# Designing an antibody against a bacterial antibiotic biosynthesis monooxygenase

The target is a bacterial antibiotic biosynthesis monooxygenase: MILRAWTGRIRTADEAEYAAYIEATGGREYLATPGCLGWQMIFRDLGDGTSEVSTLSWWTGMDAIHGFAGPEPERAVYYPEDDRFLLDRPPQVRHHRVVAGALPTGG

The starting antibody Fv, with heavy (HC) and light (LC) chains each numbered sequentially: VH: QVQLVQSGAEVKKPGASVKVSCKASGYTFGPGYIHWVRQAPGQGLEWMGRILYVLGWTKYAPRLQDRVTMTRDTSTSTVYMELSSLRSEDTAVYYCARFPIRPHQKDYWGQGTTVTVSS VL: DVVMTQSPLSLPVTLGQPASISCKSSQSLLDRYGYTKLNWFQQRPGQSPRRLIYKVSKRDSGVPDRFSGSGSGTDFTLKISRVEAEDVGVYYCMQSTYDPNTFGQGTRLEIK

Structure prediction before any mutation:
Amino acid sequence: MILRAWTGRIRTADEAEYAAYIEATGGREYLATPGCLGWQMIFRDLGDGTSEVSTLSWWTGMDAIHGFAGPEPERAVYYPEDDRFLLDRPPQVRHHRVVAGALPTGG
Amino acid sequence: QVQLVQSGAEVKKPGASVKVSCKASGYTFGPGYIHWVRQAPGQGLEWMGRILYVLGWTKYAPRLQDRVTMTRDTSTSTVYMELSSLRSEDTAVYYCARFPIRPHQKDYWGQGTTVTVSS
Amino acid sequence: DVVMTQSPLSLPVTLGQPASISCKSSQSLLDRYGYTKLNWFQQRPGQSPRRLIYKVSKRDSGVPDRFSGSGSGTDFTLKISRVEAEDVGVYYCMQSTYDPNTFGQGTRLEIK
Repeated sequence: MILRAWTGRIRTADEAEYAAYIEATGGREYLATPGCLGWQMIFRDLGDGTSEVSTLSWWTGMDAIHGFAGPEPERAVYYPEDDRFLLDRPPQVRHHRVVAGALPTGG
Repeated sequence: QVQLVQSGAEVKKPGASVKVSCKASGYTFGPGYIHWVRQAPGQGLEWMGRILYVLGWTKYAPRLQDRVTMTRDTSTSTVYMELSSLRSEDTAVYYCARFPIRPHQKDYWGQGTTVTVSS
Repeated sequence: DVVMTQSPLSLPVTLGQPASISCKSSQSLLDRYGYTKLNWFQQRPGQSPRRLIYKVSKRDSGVPDRFSGSGSGTDFTLKISRVEAEDVGVYYCMQSTYDPNTFGQGTRLEIK
């Protein structure tokens, strides 16, 4: 099992609108992609009027991630309205081998 | 089979409005955007705008933004393009299209809707 | 608006020979995320357009491998390694890096 983690930075005032946007775009794509086991979006208020945002997605393996992201899986996938929200050039996406743990229930 | 099915041809007088529908058949619209593109007789393609299907957010070409409105009805898997204050240069075939960006996907286009503006 | 300029506008080709279409943009199409959103479309006579290539060089599902895209910055090329009769039509480049999205004026490919 692989965890795909993407992290960006947005204005704190935009958190609700950005969350809706990601659910309508990348979130629906995760749910539609074979081998995606689940995903979450998380925020951390940085205290300067901006927030860190991450999408976390769990995958059966790198083959499934290639079906989602193509041959350069460390590059993020973006939609046209991302430029309204993202404050930084985003870092490369990171993939982690999941070796232990339990998925959170409900929430 | 996934298809985008558009409403039928229309003949309009200058100053009128037209509303073209585009419905997903064999699949509901998924994540992402529906684009509208038009083509005047014997001419190239012109991008008119896009709508984010789930949220209804729109972006219009500046040349048309005062006259075009794009909407959607999620209960019927349908998007609409309305163009007002029609002129003879608006005579064209109007297409809706979907442009996925993931591996192993392809675009989908409606069959086109001919709009003729004549006095 | 980003202006997209294609050349040639008319391209007669012998069956089985290669074809090459140039597309130049009035400004760089490289976005701040490192992607270049340059697309190629084909429109066969009497049909709706069909996307062949997105992100400069990525073929859509079902597009034959005789079609290839290349380029960067402002200069882009669509190549057909061996032209077939079914390739007759008009080819458009289109940029989606910037709003409004803009098309080239089209290149008419004909068999001579």

All structures and binding effects here are model predictions, and experiments could show something different.

## HC CDR2 and LC CDR1

What happens on changing HC tryptophan 57 to lysine, when its ring lies against target Glu17, Tyr21, Glu81 and Phe85? The design is predicted to bind far more weakly, and the model cannot place it reliably. A positive charge might seem suited to two glutamates, but a thin, flexible chain probably cannot replace the broad ring.

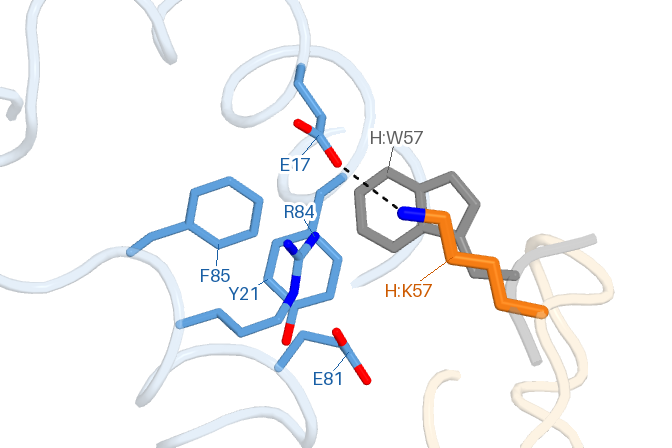
HC tryptophan 57 to lysine beside target Glu17, Tyr21, Glu81 and Phe85, with the old side chain gray, the new one orange and target residues blue. Each close-up shows one of several predicted models, with close polar atoms joined by dashes; only those that persist from model to model count as bonds in the text.

Does that same patch accept a change of HC tryptophan 57 to arginine? This is predicted to impair binding, though less severely, and again no dependable structure emerges. Arginine's flat tip may imitate a little of the ring. Tryptophan stays.

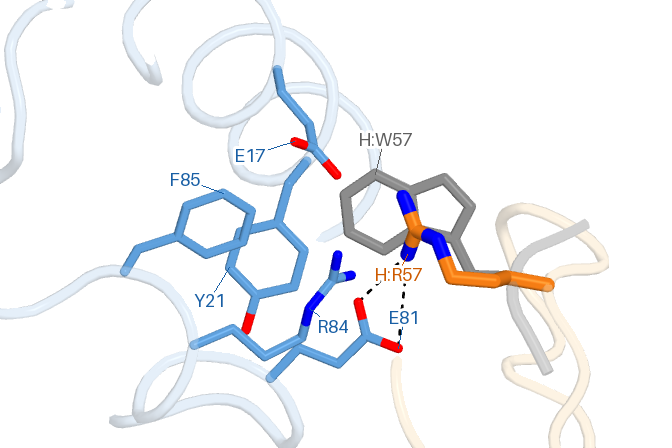
HC tryptophan 57 to arginine, with target Glu17, Tyr21, Glu81 and Phe85.

LC Arg32 hydrogen-bonds to the backbone of target Leu86, so what follows from changing arginine 32 to lysine? Predicted binding is about the same, and arginine is kept. Lysine only grazes target Asp83 and Leu86, and HC Arg102 loses its hydrogen bond to target Tyr79. Keeping a positive charge near the aspartate may be enough here.

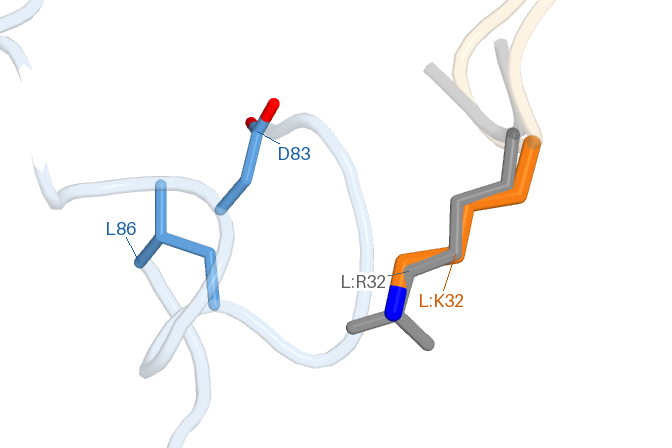
LC arginine 32 to lysine near target Asp83 and Leu86, with the old binder laid onto the new pose.

## HC CDR3 and CDR2

HC Arg102 forms a salt bridge with target Glu29, rests on Phe68 and hydrogen-bonds to Tyr79. How does changing arginine 102 to phenylalanine fare? By the model, the design is much less likely to bind, and its placement is uncertain. Phenylalanine can supply neither polar interaction, which probably explains the loss.

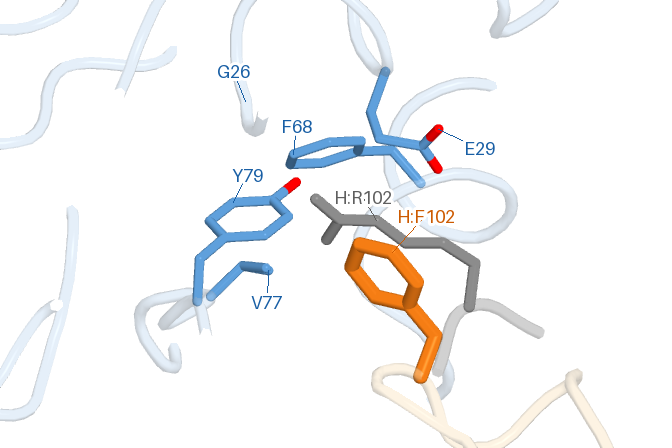
HC arginine 102 to phenylalanine, with target Glu29, Phe68, Val77 and Tyr79.

What about changing HC leucine 55 to phenylalanine, where it meets target Tyr21 and Ala24? This is predicted to weaken binding sharply. There is no trustworthy structure to inspect, but a rigid ring may fit this helical surface less well than the smaller leucine.

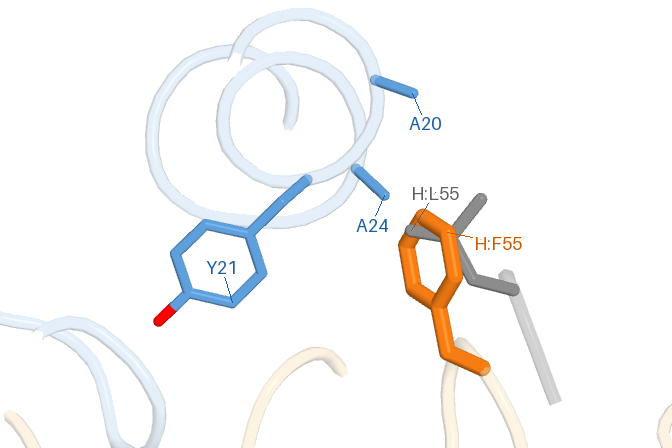
HC leucine 55 to phenylalanine, with target Ala20, Tyr21 and Ala24.

HC His104 makes no lasting contact with the target. Does changing histidine 104 to phenylalanine matter? It is predicted to improve binding, giving the best design so far. The ring settles against target Gly67 and Gly70, and HC Pro103 also reaches that Gly70, although HC Arg102 loses its hydrogen bond to target Tyr79. Glycines leave the backbone exposed, plausibly offering a shelf for a flat, nonpolar ring.

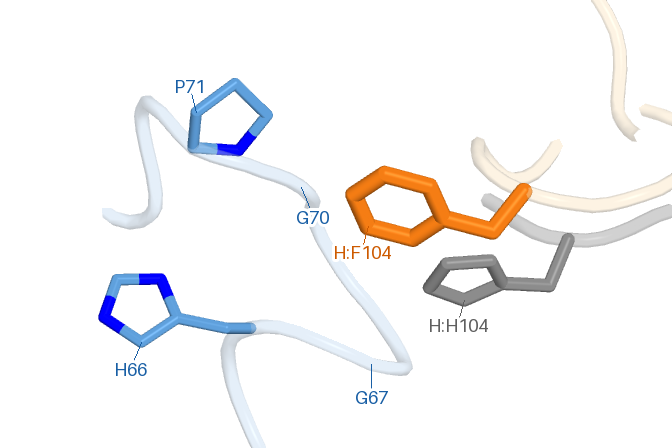
HC histidine 104 to phenylalanine, with target His66, Gly67, Gly70 and Pro71.

HC Leu52 touches target Tyr21 and Thr25, while HC Phe104 covers the two glycines. What comes of changing leucine 52 to tyrosine and phenylalanine 104 to serine together? The pair is predicted to bind far worse than the best design so far, with no reliable bound arrangement. Tyrosine may crowd the helix and serine may leave the glycines bare, but their effects cannot be separated.

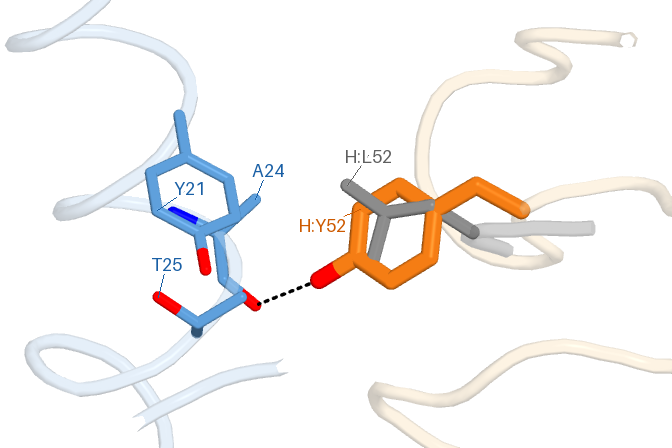
HC leucine 52 to tyrosine, with target Tyr21, Ala24 and Thr25.

## HC CDR1 and surrounding loops

HC Pro31 sits against target Thr25, Arg28 and Glu29, whereas LC Asn101 has no stable partner on the target. What if the design changes HC proline 31 to glutamine and LC asparagine 101 to tyrosine? It is predicted to bind more tightly, and both changes carry forward. Yet the glutamine only brushes target Arg28, Glu29 and Ala32, the tyrosine hardly reaches target Pro80, and HC Tyr33 loses contact with target Tyr79. These contacts do not explain the gain, and neither change can take sole credit.

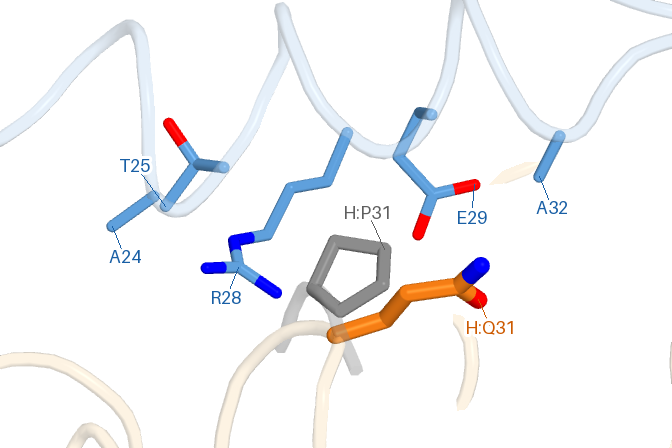
HC proline 31 to glutamine, with target Thr25, Arg28, Glu29 and Ala32.

HC Tyr33 leans on target Pro80 and hydrogen-bonds to Glu81. What does changing tyrosine 33 to threonine do? It is predicted to impair binding greatly. Threonine still touches the proline but loses the hydrogen bond, probably because its hydroxyl cannot reach as far. Nearby contacts shift too: HC Gln31 gains target Thr25 and Tyr79, while HC Val54 loses target Arg28.

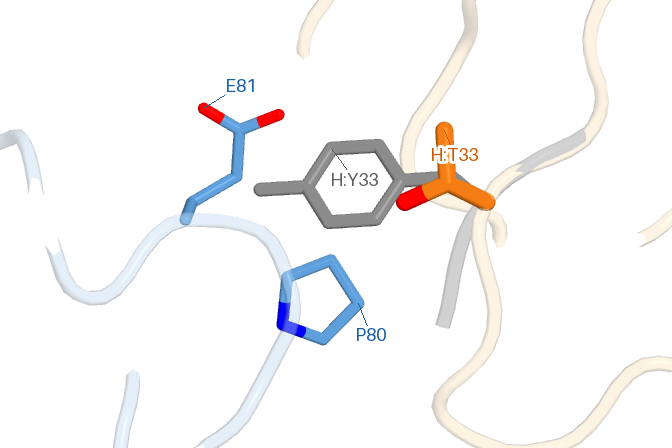
HC tyrosine 33 to threonine near target Pro80 and Glu81, with the old binder laid onto the new pose.

With HC Leu55 now touching target Ala20, Tyr21 and Ala24, how does changing leucine 55 to tyrosine turn out? The design is predicted to bind much more weakly, despite new hydrogen bonds elsewhere. The ring keeps both alanines, but neither it nor HC Leu52 rests on target Tyr21, and HC Trp57 loses target Glu81. As with phenylalanine, the extra bulk seems to disturb a close fit.

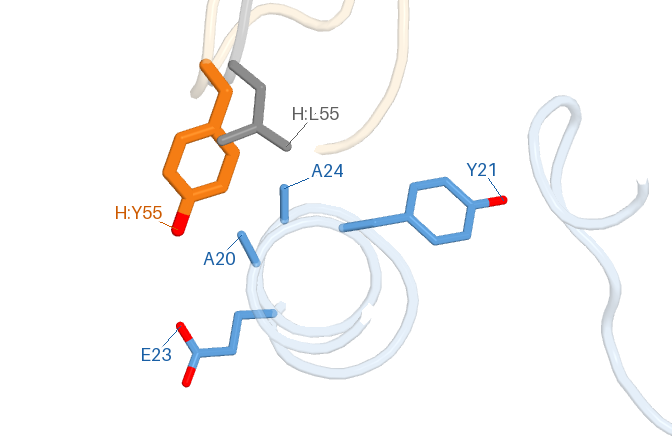
HC leucine 55 to tyrosine, with target Ala20, Tyr21, Glu23 and Ala24.

HC Gly32 only skims target Ala24. What is the effect of changing glycine 32 to methionine? By the model, this design is more likely to bind, and it becomes the best design so far. Methionine lies against target Thr25, Glu29 and Tyr79, though HC Arg102 gives up a hydrogen bond to target Thr33. The flexible, nonpolar chain probably fills a space between the target's helix and loop.

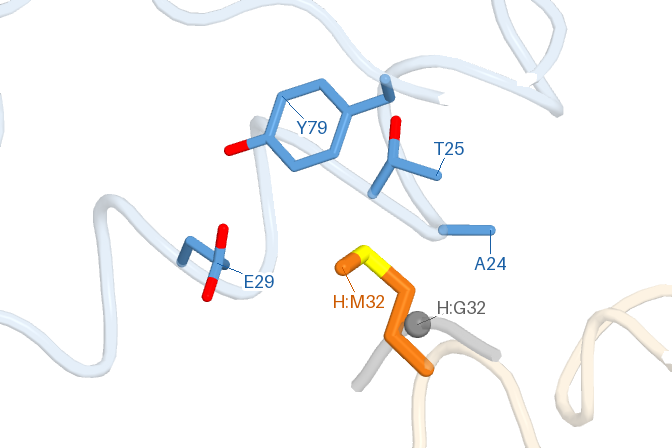
HC glycine 32 to methionine, with target Ala24, Thr25, Glu29 and Tyr79.

## Around target Pro80 to Leu86

HC Trp57 now touches target Glu17, Tyr21, Glu81, Arg84 and Phe85, and HC Pro103 meets target Phe68, Ala69 and Gly70. Where does changing tryptophan 57 to arginine and proline 103 to tyrosine lead? Together they are predicted to weaken binding greatly, leaving no convincing complex. The arginine was unfavorable alone in the starting design and likely contributes, while the tyrosine's share is unknown.

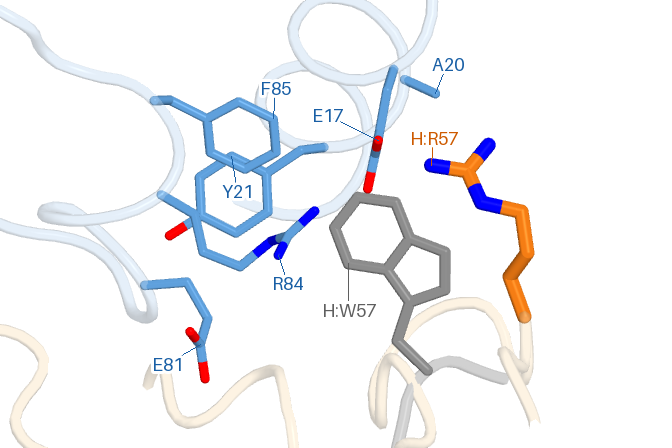
HC tryptophan 57 to arginine, with target Glu17, Tyr21, Glu81, Arg84 and Phe85.

LC Arg32 now has a salt bridge to target Asp83 as well as its bond to the Leu86 backbone. How does the interface respond to changing arginine 32 to isoleucine? The design is predicted to bind far worse. Isoleucine makes only glancing contact with target Asp83 and Arg89. Losing both charge and hydrogen bond probably outweighs a new contact between LC Tyr33 and target Asp82.

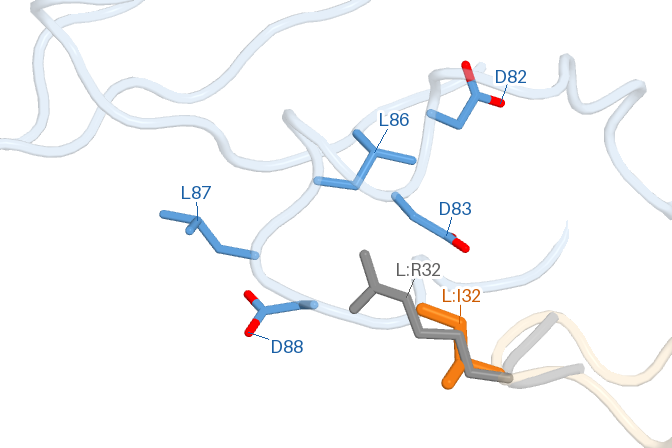
LC arginine 32 to isoleucine, with target Asp82, Asp83, Leu86 and Asp88.

HC Tyr33 contacts target Pro80 and hydrogen-bonds to Glu81, while LC Tyr35 lies on target Arg75 and Tyr78 and bonds to the Ala76 backbone. What results from changing HC tyrosine 33 to phenylalanine and LC tyrosine 35 to alanine? Binding becomes much less likely, by the model. Phenylalanine keeps the packing without the hydrogen bond, and alanine holds no consistent contact. Either loss, or both, could be responsible.

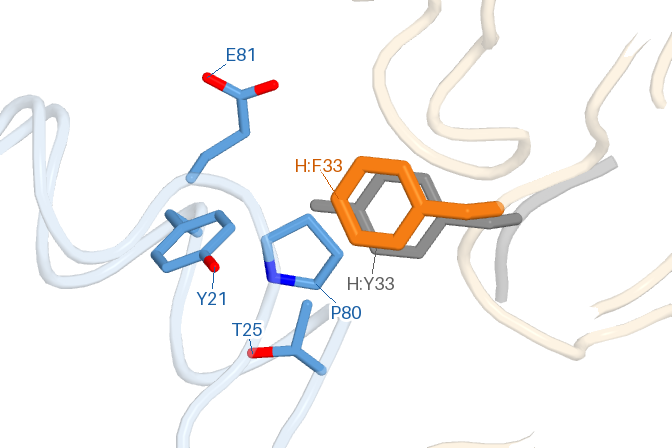
HC tyrosine 33 to phenylalanine, with target Tyr21, Thr25, Pro80 and Glu81.

What of changing HC tyrosine 33 to arginine, at target Pro80 and Glu81, along with HC leucine 52 to isoleucine, at target Tyr21 and Thr25? The combination is predicted to impair binding severely, and the model finds no clear way to seat it. Arginine might pair with the glutamate, but HC Arg50 already does so in the best design so far. Crowded charges, the missing ring or isoleucine's different branching could each contribute.

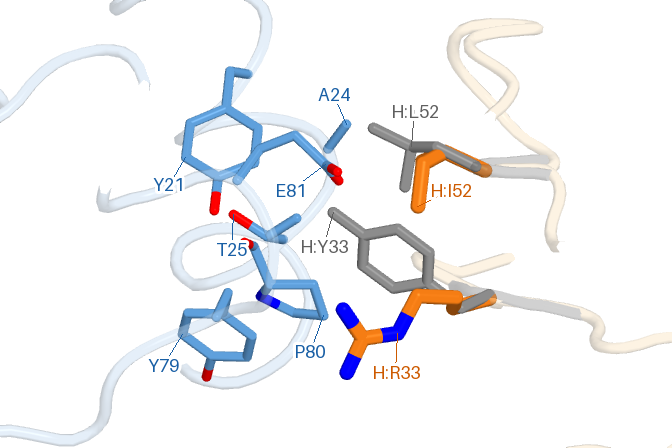
HC tyrosine 33 to arginine and leucine 52 to isoleucine, laid onto the earlier design's pose, with target Tyr21, Thr25, Pro80 and Glu81.

Given LC Arg32's links to target Asp83 and Leu86, what does changing arginine 32 to tyrosine bring? The design is predicted to bind more weakly, so arginine stays. Tyrosine lies against target Asp88 and Arg89 and hydrogen-bonds to the latter's backbone, while LC Tyr33 loses its packing against target Asp83. The new contacts may partly offset the missing charge, which would fit a smaller penalty than isoleucine's.

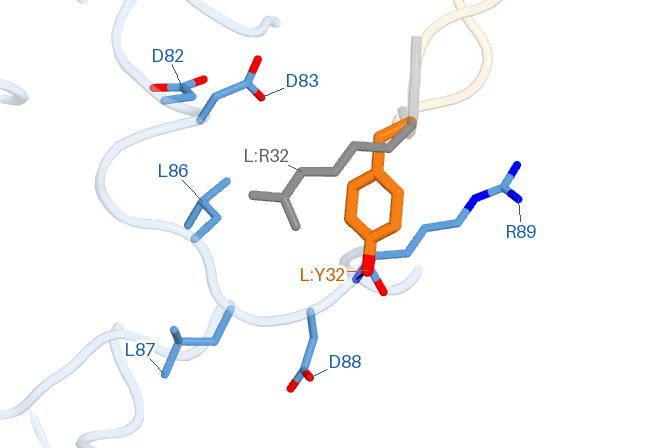
LC arginine 32 to tyrosine, with target Asp83, Leu86, Asp88 and Arg89.

## The whole interface

The best design overall combines HC histidine 104 to phenylalanine, HC proline 31 to glutamine, LC asparagine 101 to tyrosine and HC glycine 32 to methionine. It is predicted to bind far better than the start, and its interface is modelled with confidence.

Its sequence is: VH: QVQLVQSGAEVKKPGASVKVSCKASGYTFGQMYIHWVRQAPGQGLEWMGRILYVLGWTKYAPRLQDRVTMTRDTSTSTVYMELSSLRSEDTAVYYCARFPIRPFQKDYWGQGTTVTVSS VL: DVVMTQSPLSLPVTLGQPASISCKSSQSLLDRYGYTKLNWFQQRPGQSPRRLIYKVSKRDSGVPDRFSGSGSGTDFTLKISRVEAEDVGVYYCMQSTYDPYTFGQGTRLEIK

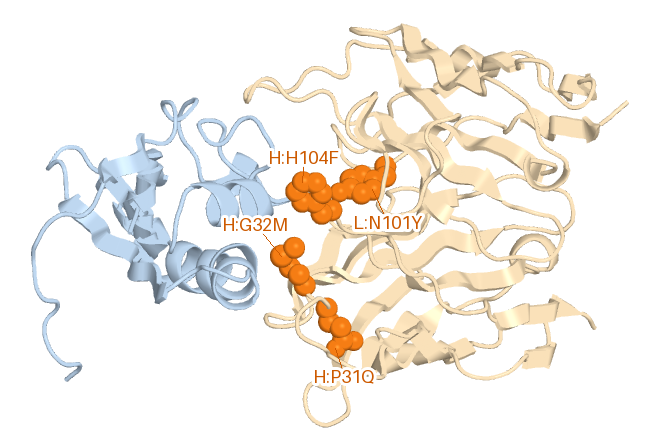
The whole final complex, with the target pale blue, the binder pale orange and side chains that differ from the start as orange spheres.

The predictions favor close, nonpolar packing along the target helix around Tyr21: a broad tryptophan at HC 57, leucine at HC 55 and methionine at HC 32 reaching toward target Tyr79. Leucine also appears to suit HC 52, though it was only replaced alongside other changes. Near target Gly67, they favor phenylalanine at HC 104. HC Gln31 and LC Tyr101 are supported only as a pair.

At the target's acidic residues, they favor arginine at HC 102 for Glu29, a positive side chain at LC 32 for Asp83, and tyrosine at HC 33 for Glu81. The ring and hydroxyl of LC Tyr35 may matter too. They weigh against aromatic bulk at HC 55, lysine or arginine at HC 57, a short side chain at HC 33, and removing the charge at HC 102 or LC 32.